# Editing a nanobody against an Acinetobacter LysR-type protein

The starting design is a nanobody that rests all three binding loops (CDR1 to CDR3) and part of its framework against a largely helical target, an HTH lysR-type domain-containing protein from an unclassified Acinetobacter.

Target sequence: MDRNLQFLAPLNGINEKRLRYFYTVMMFGSMRKAADILNIEQSAMSRQIQLFESELKINLFKRKGRHIIPTEAAYLVLEYFKENKNRENELFDSLT

Starting design: QVQLVESGGGLVQAGGSLRLSCAASGSISDRFTTGWYRQAPGKQRELVAAINIFGNTFYADSVKGRFTISRDNAKNTVYLQMNSLKPGDTAVYYCNLHDVTDDGEEDYWGQGTQVTVSS

Here is the predicted structure of the unmutated complex.
């Protein structure tokens, strides 16, 4: 079997847990606040964001002074999340 | 130390509207993600809406399309416009400032304002 056909397995699926962690960081503008809200250690939050960046092969955040700021890629991922939530809500509305 | 004054709560009929205000004693635009939480009797406090330092807005699914958060940086005030109110929106609403700096201080909470929606 061609190795490219085996690539059709969901190896490039978006990790839902890391997407939710990313969304929470976007919401509050802070890894520390996002970790507090999700009741996890800040080091665990930072590690999960770094893993997400590695999986996507992009930078989601950069540091400017005392703040993290989202990259252009981060806003694309945020819009993807919001669009998927909207499609999911529309599906559930159609099922009722 | 930041002080918060909430206003705009009250009793309203289902389908009605209210506008909550939260006035802060200092600048909020560059330091705080700001938001509204609510707590109904016997339930946990839940996030209703937030606006971050970049101006992005976030809403709970239960209020999306009905509530609008906004911020007036000149007045250091955050608003929650609540339309199409339902009895299930009855709760104490709290304004909150989340410090987003790396060495941020404690979050600031308002005292809460009661919103009661009658059927």

Numbering is sequential along each chain and follows no antibody scheme. Binder Thr33 and His98 lie against target Phe28, and binder Phe58 covers target Tyr23, Met26 and Met27. Binder Thr33 and Asn52 hydrogen-bond to the target backbone, while CDR3 aspartates pair with target Lys33, Arg63 and Arg66.

All structures and binding effects here are computed rather than measured, and may be mistaken.

## Round 1: Phe58 to Tyr, Val100 to Ile

What do an extra hydroxyl and an extra carbon do?

Prediction: Modelled affinity falls. Phe58 in CDR2 covered a hydrophobic patch, which may disfavor a hydroxyl, and Val100 in CDR3 touched target Ser30. With no reliable pose, neither edit can be singled out.

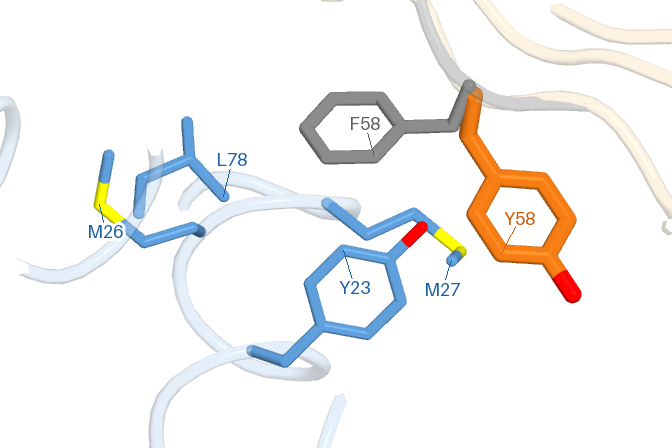
Phe58 to Tyr on the earlier pose near target Tyr23, Met26 and Met27, with the old side chain gray, the new orange and the target blue. Each close-up shows one of several predicted models, with close polar atoms joined by dashes; some don't hold up in repeat predictions, and the text doesn't count them.

## Round 2: Phe54 to Met, Glu105 to Arg

How do a flexible chain and a charge reversal fare?

Prediction: They are predicted to impair binding. The pose is uncertain, but CDR2 loses a ring that met target Ile69 and Pro70, and target Arg32 and Lys33 may repel the new CDR3 arginine.

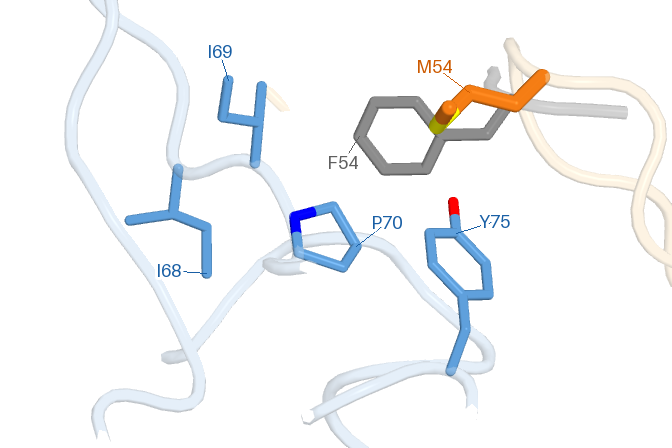
Phe54 to Met on the earlier pose, beside target Ile69 and Pro70.

## Round 3: Asn52 to Lys, Asn56 to Ile

What happens when two CDR2 amides are replaced?

Prediction: The variant comes out behind, with no dependable pose. Asn56 only grazed target Tyr75, so losing Asn52's bond to the target Met26 backbone is a plausible cause.

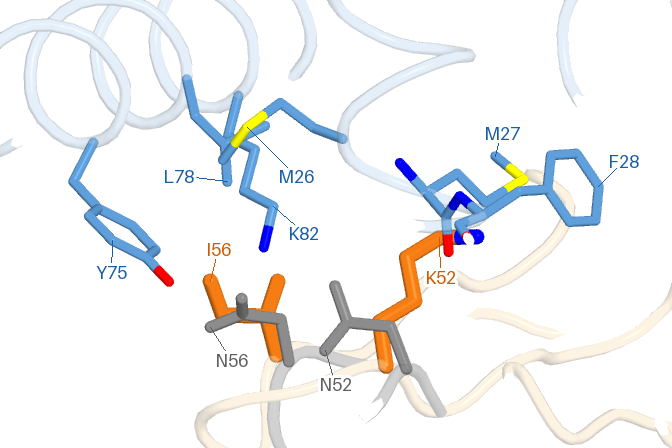
Asn52 to Lys and Asn56 to Ile on the earlier pose, near target Met26 and Tyr75.

## Round 4: Phe58 to Thr, Asp102 to Val

Do small branched residues suit these sites?

Prediction: The pair is expected to be damaging. Its placement is unresolved, but it removes both Phe58's broad surface and the charge that paired with target Arg63.

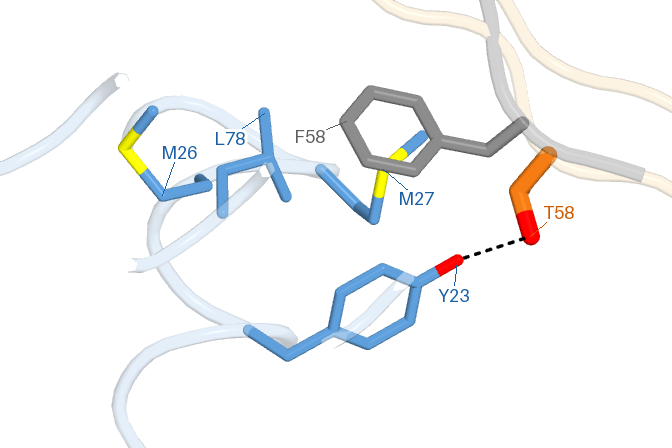
Phe58 to Thr beside target Tyr23, Met26 and Met27.

## Round 5: Thr33 to Ile, Ile53 to Met, Asp99 to Ser

What does one edit in each loop bring?

Prediction: Computed affinity falls, and the pose is unclear. Ile53 and Asp99 hardly met the target, whereas Thr33 bonded to the target Phe28 backbone. Isoleucine's lack of a hydroxyl may matter.

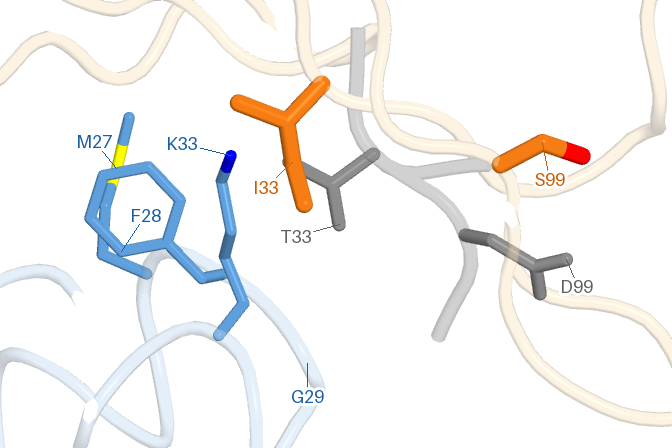
Thr33 to Ile and Asp99 to Ser near target Phe28 and Lys33.

## Round 6: Phe54 to Lys, Glu105 to Asp

How about a new positive charge and a shorter acid?

Prediction: They are predicted to be tolerated, without gain. In a shifted pose, Lys54 meets target Tyr75 and Asp105 pairs with target Arg32, perhaps offsetting Asn52's lost bond to target Met26.

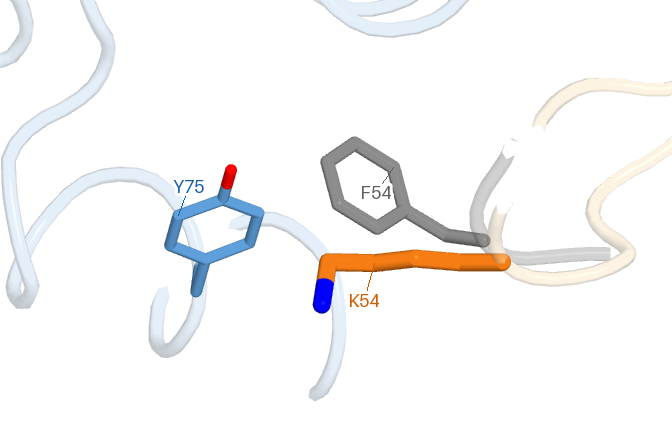
Phe54 to Lys by target Tyr75, with the old binder overlaid on the new pose.

## Round 7: Thr33 to Val, Asp102 to Glu

Do two conservative swaps matter?

Prediction: They come out behind, so the start remains the working design. Valine mimics threonine's shape without its hydroxyl, and a longer acid might disturb the pairing with target Arg63. No trustworthy pose settles the cause.

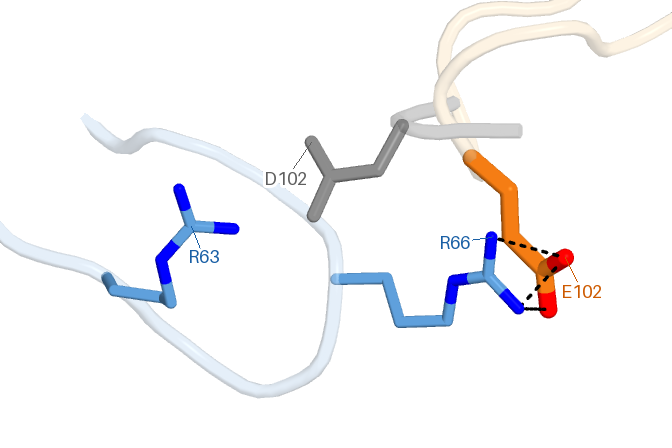
Asp102 to Glu near target Arg63 and Arg66.

## Round 8: Phe58 to Leu, Thr101 to Gln

What follows from a smaller hydrophobe and a longer polar chain?

Prediction: Modelled affinity rises sharply, and both edits enter the working design. Leu58 keeps target Tyr23 and Met27 but leaves Met26. Position 101 in CDR3, formerly peripheral, bonds through its backbone to target His67.

The nanobody also shifts: its Thr33 bond moves from target Phe28 to Met27, and framework Tyr37 and Leu47 reach target Lys33 and Ile37 respectively. This reseating may explain the gain, though neither edit is isolated.

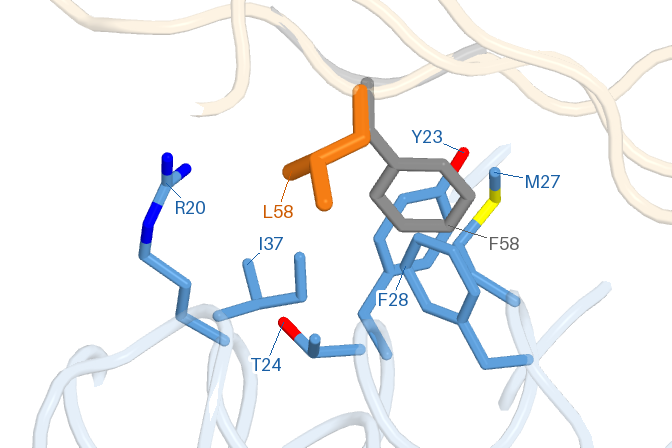
Phe58 to Leu near target Tyr23 and Met27, with the old binder overlaid on the new pose.

## Round 9: Phe54 to Val, Glu105 to Arg

How does this pose take a smaller residue and a reversed charge?

Prediction: Expected affinity holds steady, and neither edit is kept. Position 54 has no stable contact either way. Arg105 loses target Ser30 and Arg32, but binder Asp103 picks up Ser30, possibly compensating.

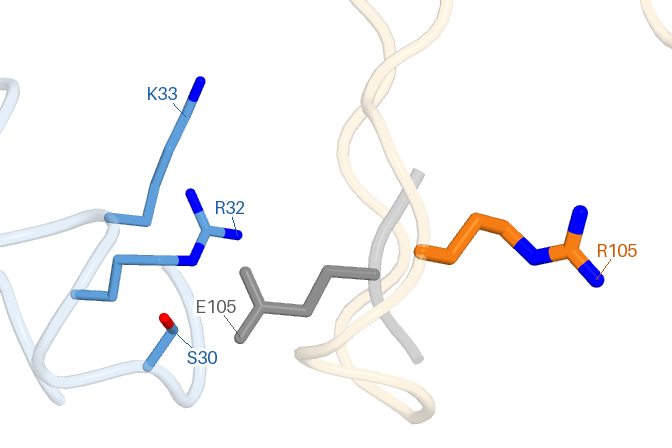
Glu105 to Arg near target Ser30, Arg32 and Lys33.

## Round 10: Phe32 to His, Asn56 to Leu

What if CDR1 gains polarity while CDR2 loses some?

Prediction: The pair is predicted to improve binding and is carried forward. Position 56 trades a hydrogen bond with target Lys82 for packing against target Tyr23, Met26 and Leu78, suitable company for leucine. Binder position 32 makes no lasting contact, though it could act indirectly.

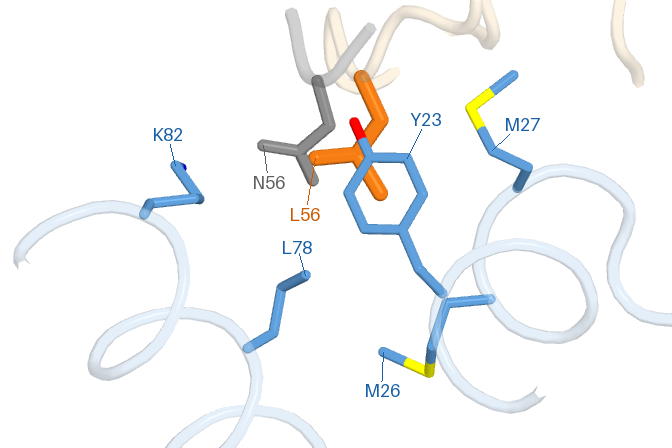
Asn56 to Leu among target Tyr23, Met26, Leu78 and Lys82.

## Round 11: Leu56 to Trp, Glu105 to Met

What does more hydrophobic bulk do?

Prediction: Computed affinity falls. Trp56 reaches target Tyr75 but gives up Tyr23. Met105 touches target Ser30 and His67, which may not repay losing the hydrogen bond to Ser30 and the salt bridge to target Arg32.

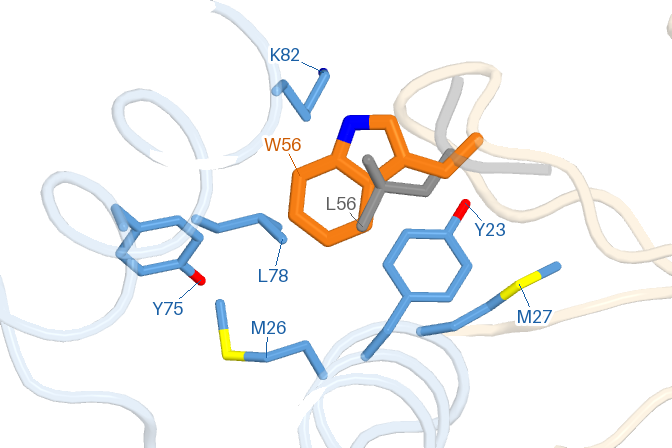
Leu56 to Trp among target Met26, Tyr75 and Leu78.

## Round 12: Arg31 to Tyr, Asp99 to Leu

Does removing two charges make a difference?

Prediction: The variant comes out level and is set aside. In CDR1, Tyr31 exchanges a bond to the target Ile68 backbone for one to Met26, and touches target Phe28, Gly29 and Pro70. Leu99 stays unengaged. Binder Asp107 loses target Arg32, perhaps cancelling any benefit.

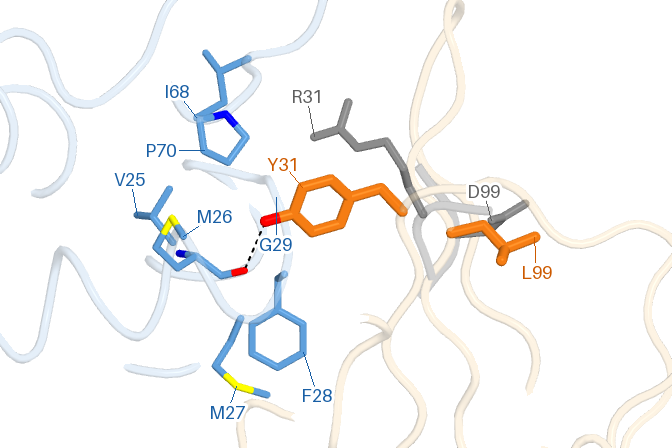
Arg31 to Tyr and Asp99 to Leu, with target Met26, Phe28, Ile68 and Pro70.

## Round 13: Thr57 to Leu, Asp107 to Tyr

How do larger, less polar residues fare in CDR2 and CDR3?

Prediction: They are predicted to be severely damaging. Thr57's backbone bond to target Tyr23 disappears, as do Asp107's salt bridges to target Arg32 and Lys33. The pose shifts and binder Thr33 loses target Met27 and Phe28, suggesting that one or both replaced residues steadied the interface.

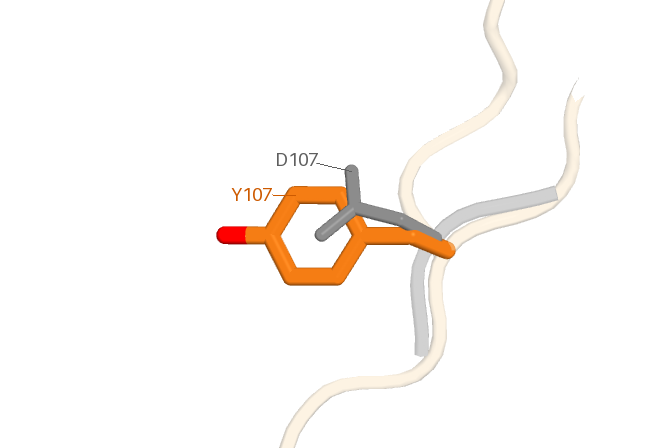
Asp107 to Tyr, with the old binder overlaid on the new pose and no target residue close enough to draw.

## Round 14: Thr34 to Arg, His98 to Phe, Val100 to Ile

What comes of a CDR1 charge and a more hydrophobic CDR3?

Prediction: The trio is predicted to be advantageous and joins the working design. Phe98 keeps target Phe28 and Lys33 and adds Ser30, while Ile100 keeps target His67 and adds Gly29. Fuller packing may be responsible, although Arg34, with no stable contact, cannot be excluded.

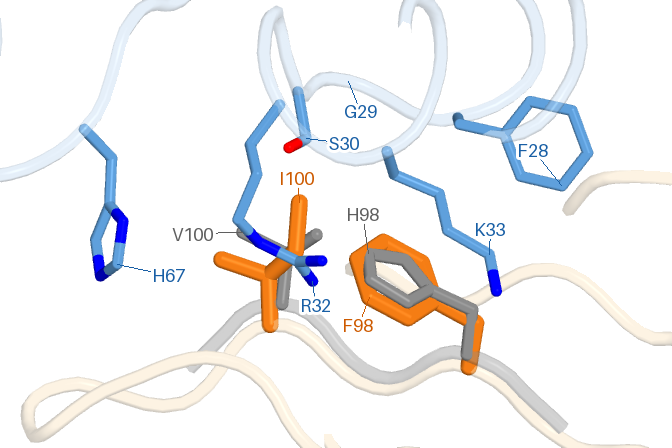
His98 to Phe and Val100 to Ile against target Phe28, Gly29, Ser30 and His67.

## Round 15: Thr33 to Lys, Leu56 to Glu

Do charges suit these two positions?

Prediction: Modelled affinity falls steeply, and no credible pose emerges. Thr33 lay against target Phe28, and Leu56 against target Tyr23 and Leu78. Burying charge at either site is probably costly.

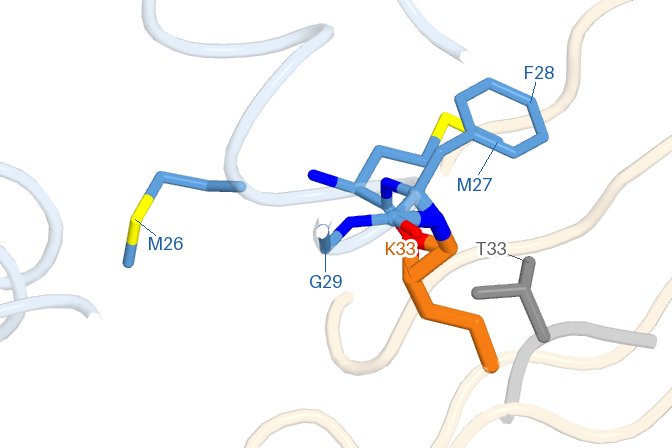
Thr33 to Lys near target Met27 and Phe28.

## Round 16: Phe54 to His, Leu56 to Asn, Glu106 to Tyr

What if asparagine returns alongside two new rings?

Prediction: Expected affinity is about unchanged, so the working design stands. Asn56 swaps leucine's packing for a bond to target Lys82, apparently an even trade here. Neither His54 nor CDR3's Tyr106 holds a contact.

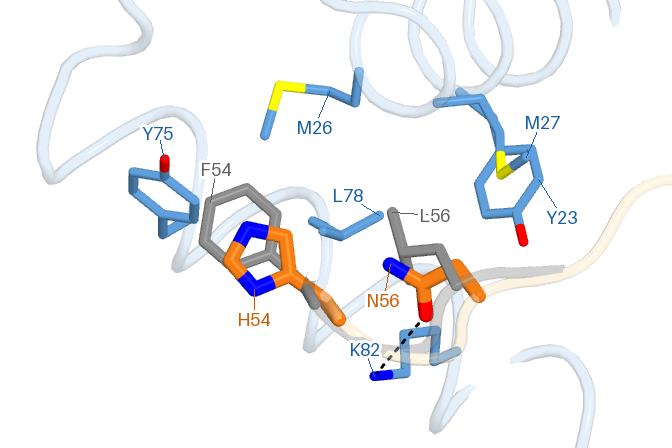
Leu56 to Asn and Phe54 to His near target Tyr75, Leu78 and Lys82.

## Round 17: Leu56 to Asn, Glu106 to Tyr

How do these edits behave with Phe54 retained?

Prediction: They are predicted to be tolerated, but are not kept. Asn56 again bonds to target Lys82, which cautions against crediting leucine alone for round 10.

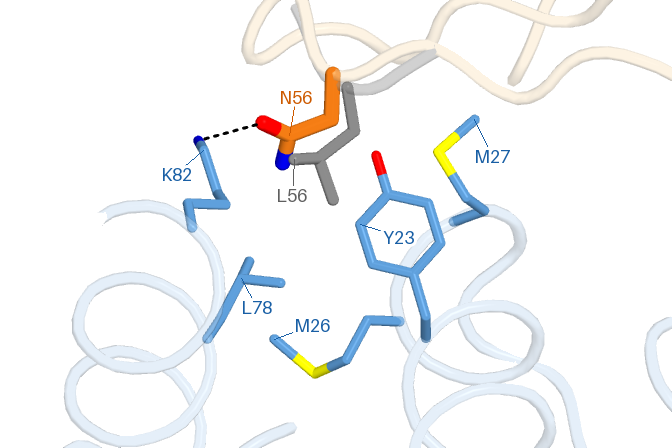
Leu56 to Asn among target Tyr23, Leu78 and Lys82.

## Round 18: Gln101 to Thr, Glu106 to Tyr

What if threonine returns alongside the tyrosine?

Prediction: The variant comes out even and is not adopted. Thr101 retains the backbone bond to target His67, and Tyr106 remains unengaged. Glutamine thus seems dispensable, hinting that Leu58 mattered more in round 8.

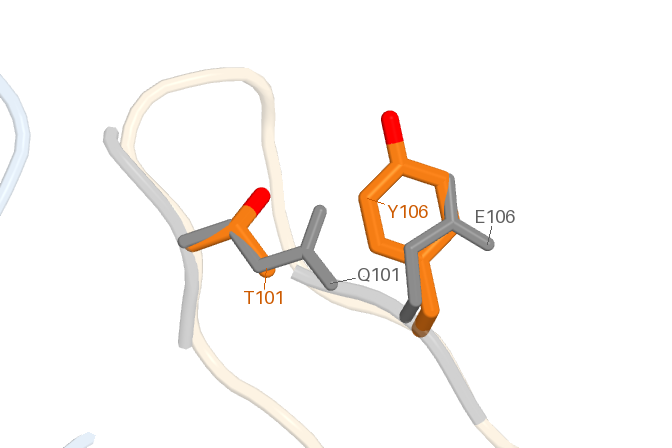
Gln101 to Thr and Glu106 to Tyr, with no target residue near enough to show.

## The final design

The best design comes from round 14 and finishes far ahead of the start in the prediction. It carries Phe32 to His, Thr34 to Arg, Asn56 to Leu, Phe58 to Leu, His98 to Phe, Val100 to Ile and Thr101 to Gln, and its interface is modelled with confidence.

Final sequence: QVQLVESGGGLVQAGGSLRLSCAASGSISDRHTRGWYRQAPGKQRELVAAINIFGLTLYADSVKGRFTISRDNAKNTVYLQMNSLKPGDTAVYYCNLFDIQDDGEEDYWGQGTQVTVSS

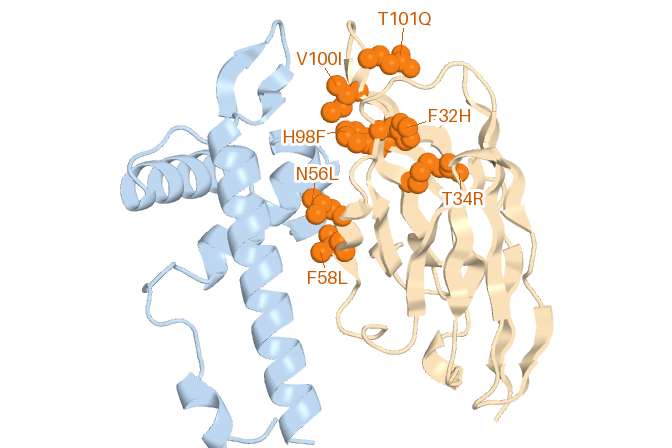
The final complex, with the target pale blue, the binder pale orange and the changed side chains as orange spheres.

## What this target wants

The predictions favor hydrophobic packing of moderate size: binder Leu58 on target Tyr23 and Met27, Phe98 on target Phe28, and Ile100 by target Gly29 and His67. Binder position 56 accepts leucine for packing or asparagine for hydrogen bonding.

They also favor small polar residues at binder positions 33 and 52 to bond with the target backbone, and acids facing target Arg32 and Lys33, with binder Glu105 seemingly more replaceable than Asp107. Binder positions 57 and 101 contribute through their backbones.

Replacing binder Thr33, Asn52, Asp102 or Asp107 looks risky, as do leucine at 57, tyrosine or threonine at 58, and tryptophan or glutamate at 56. Each came with other edits, so these warnings remain inferences.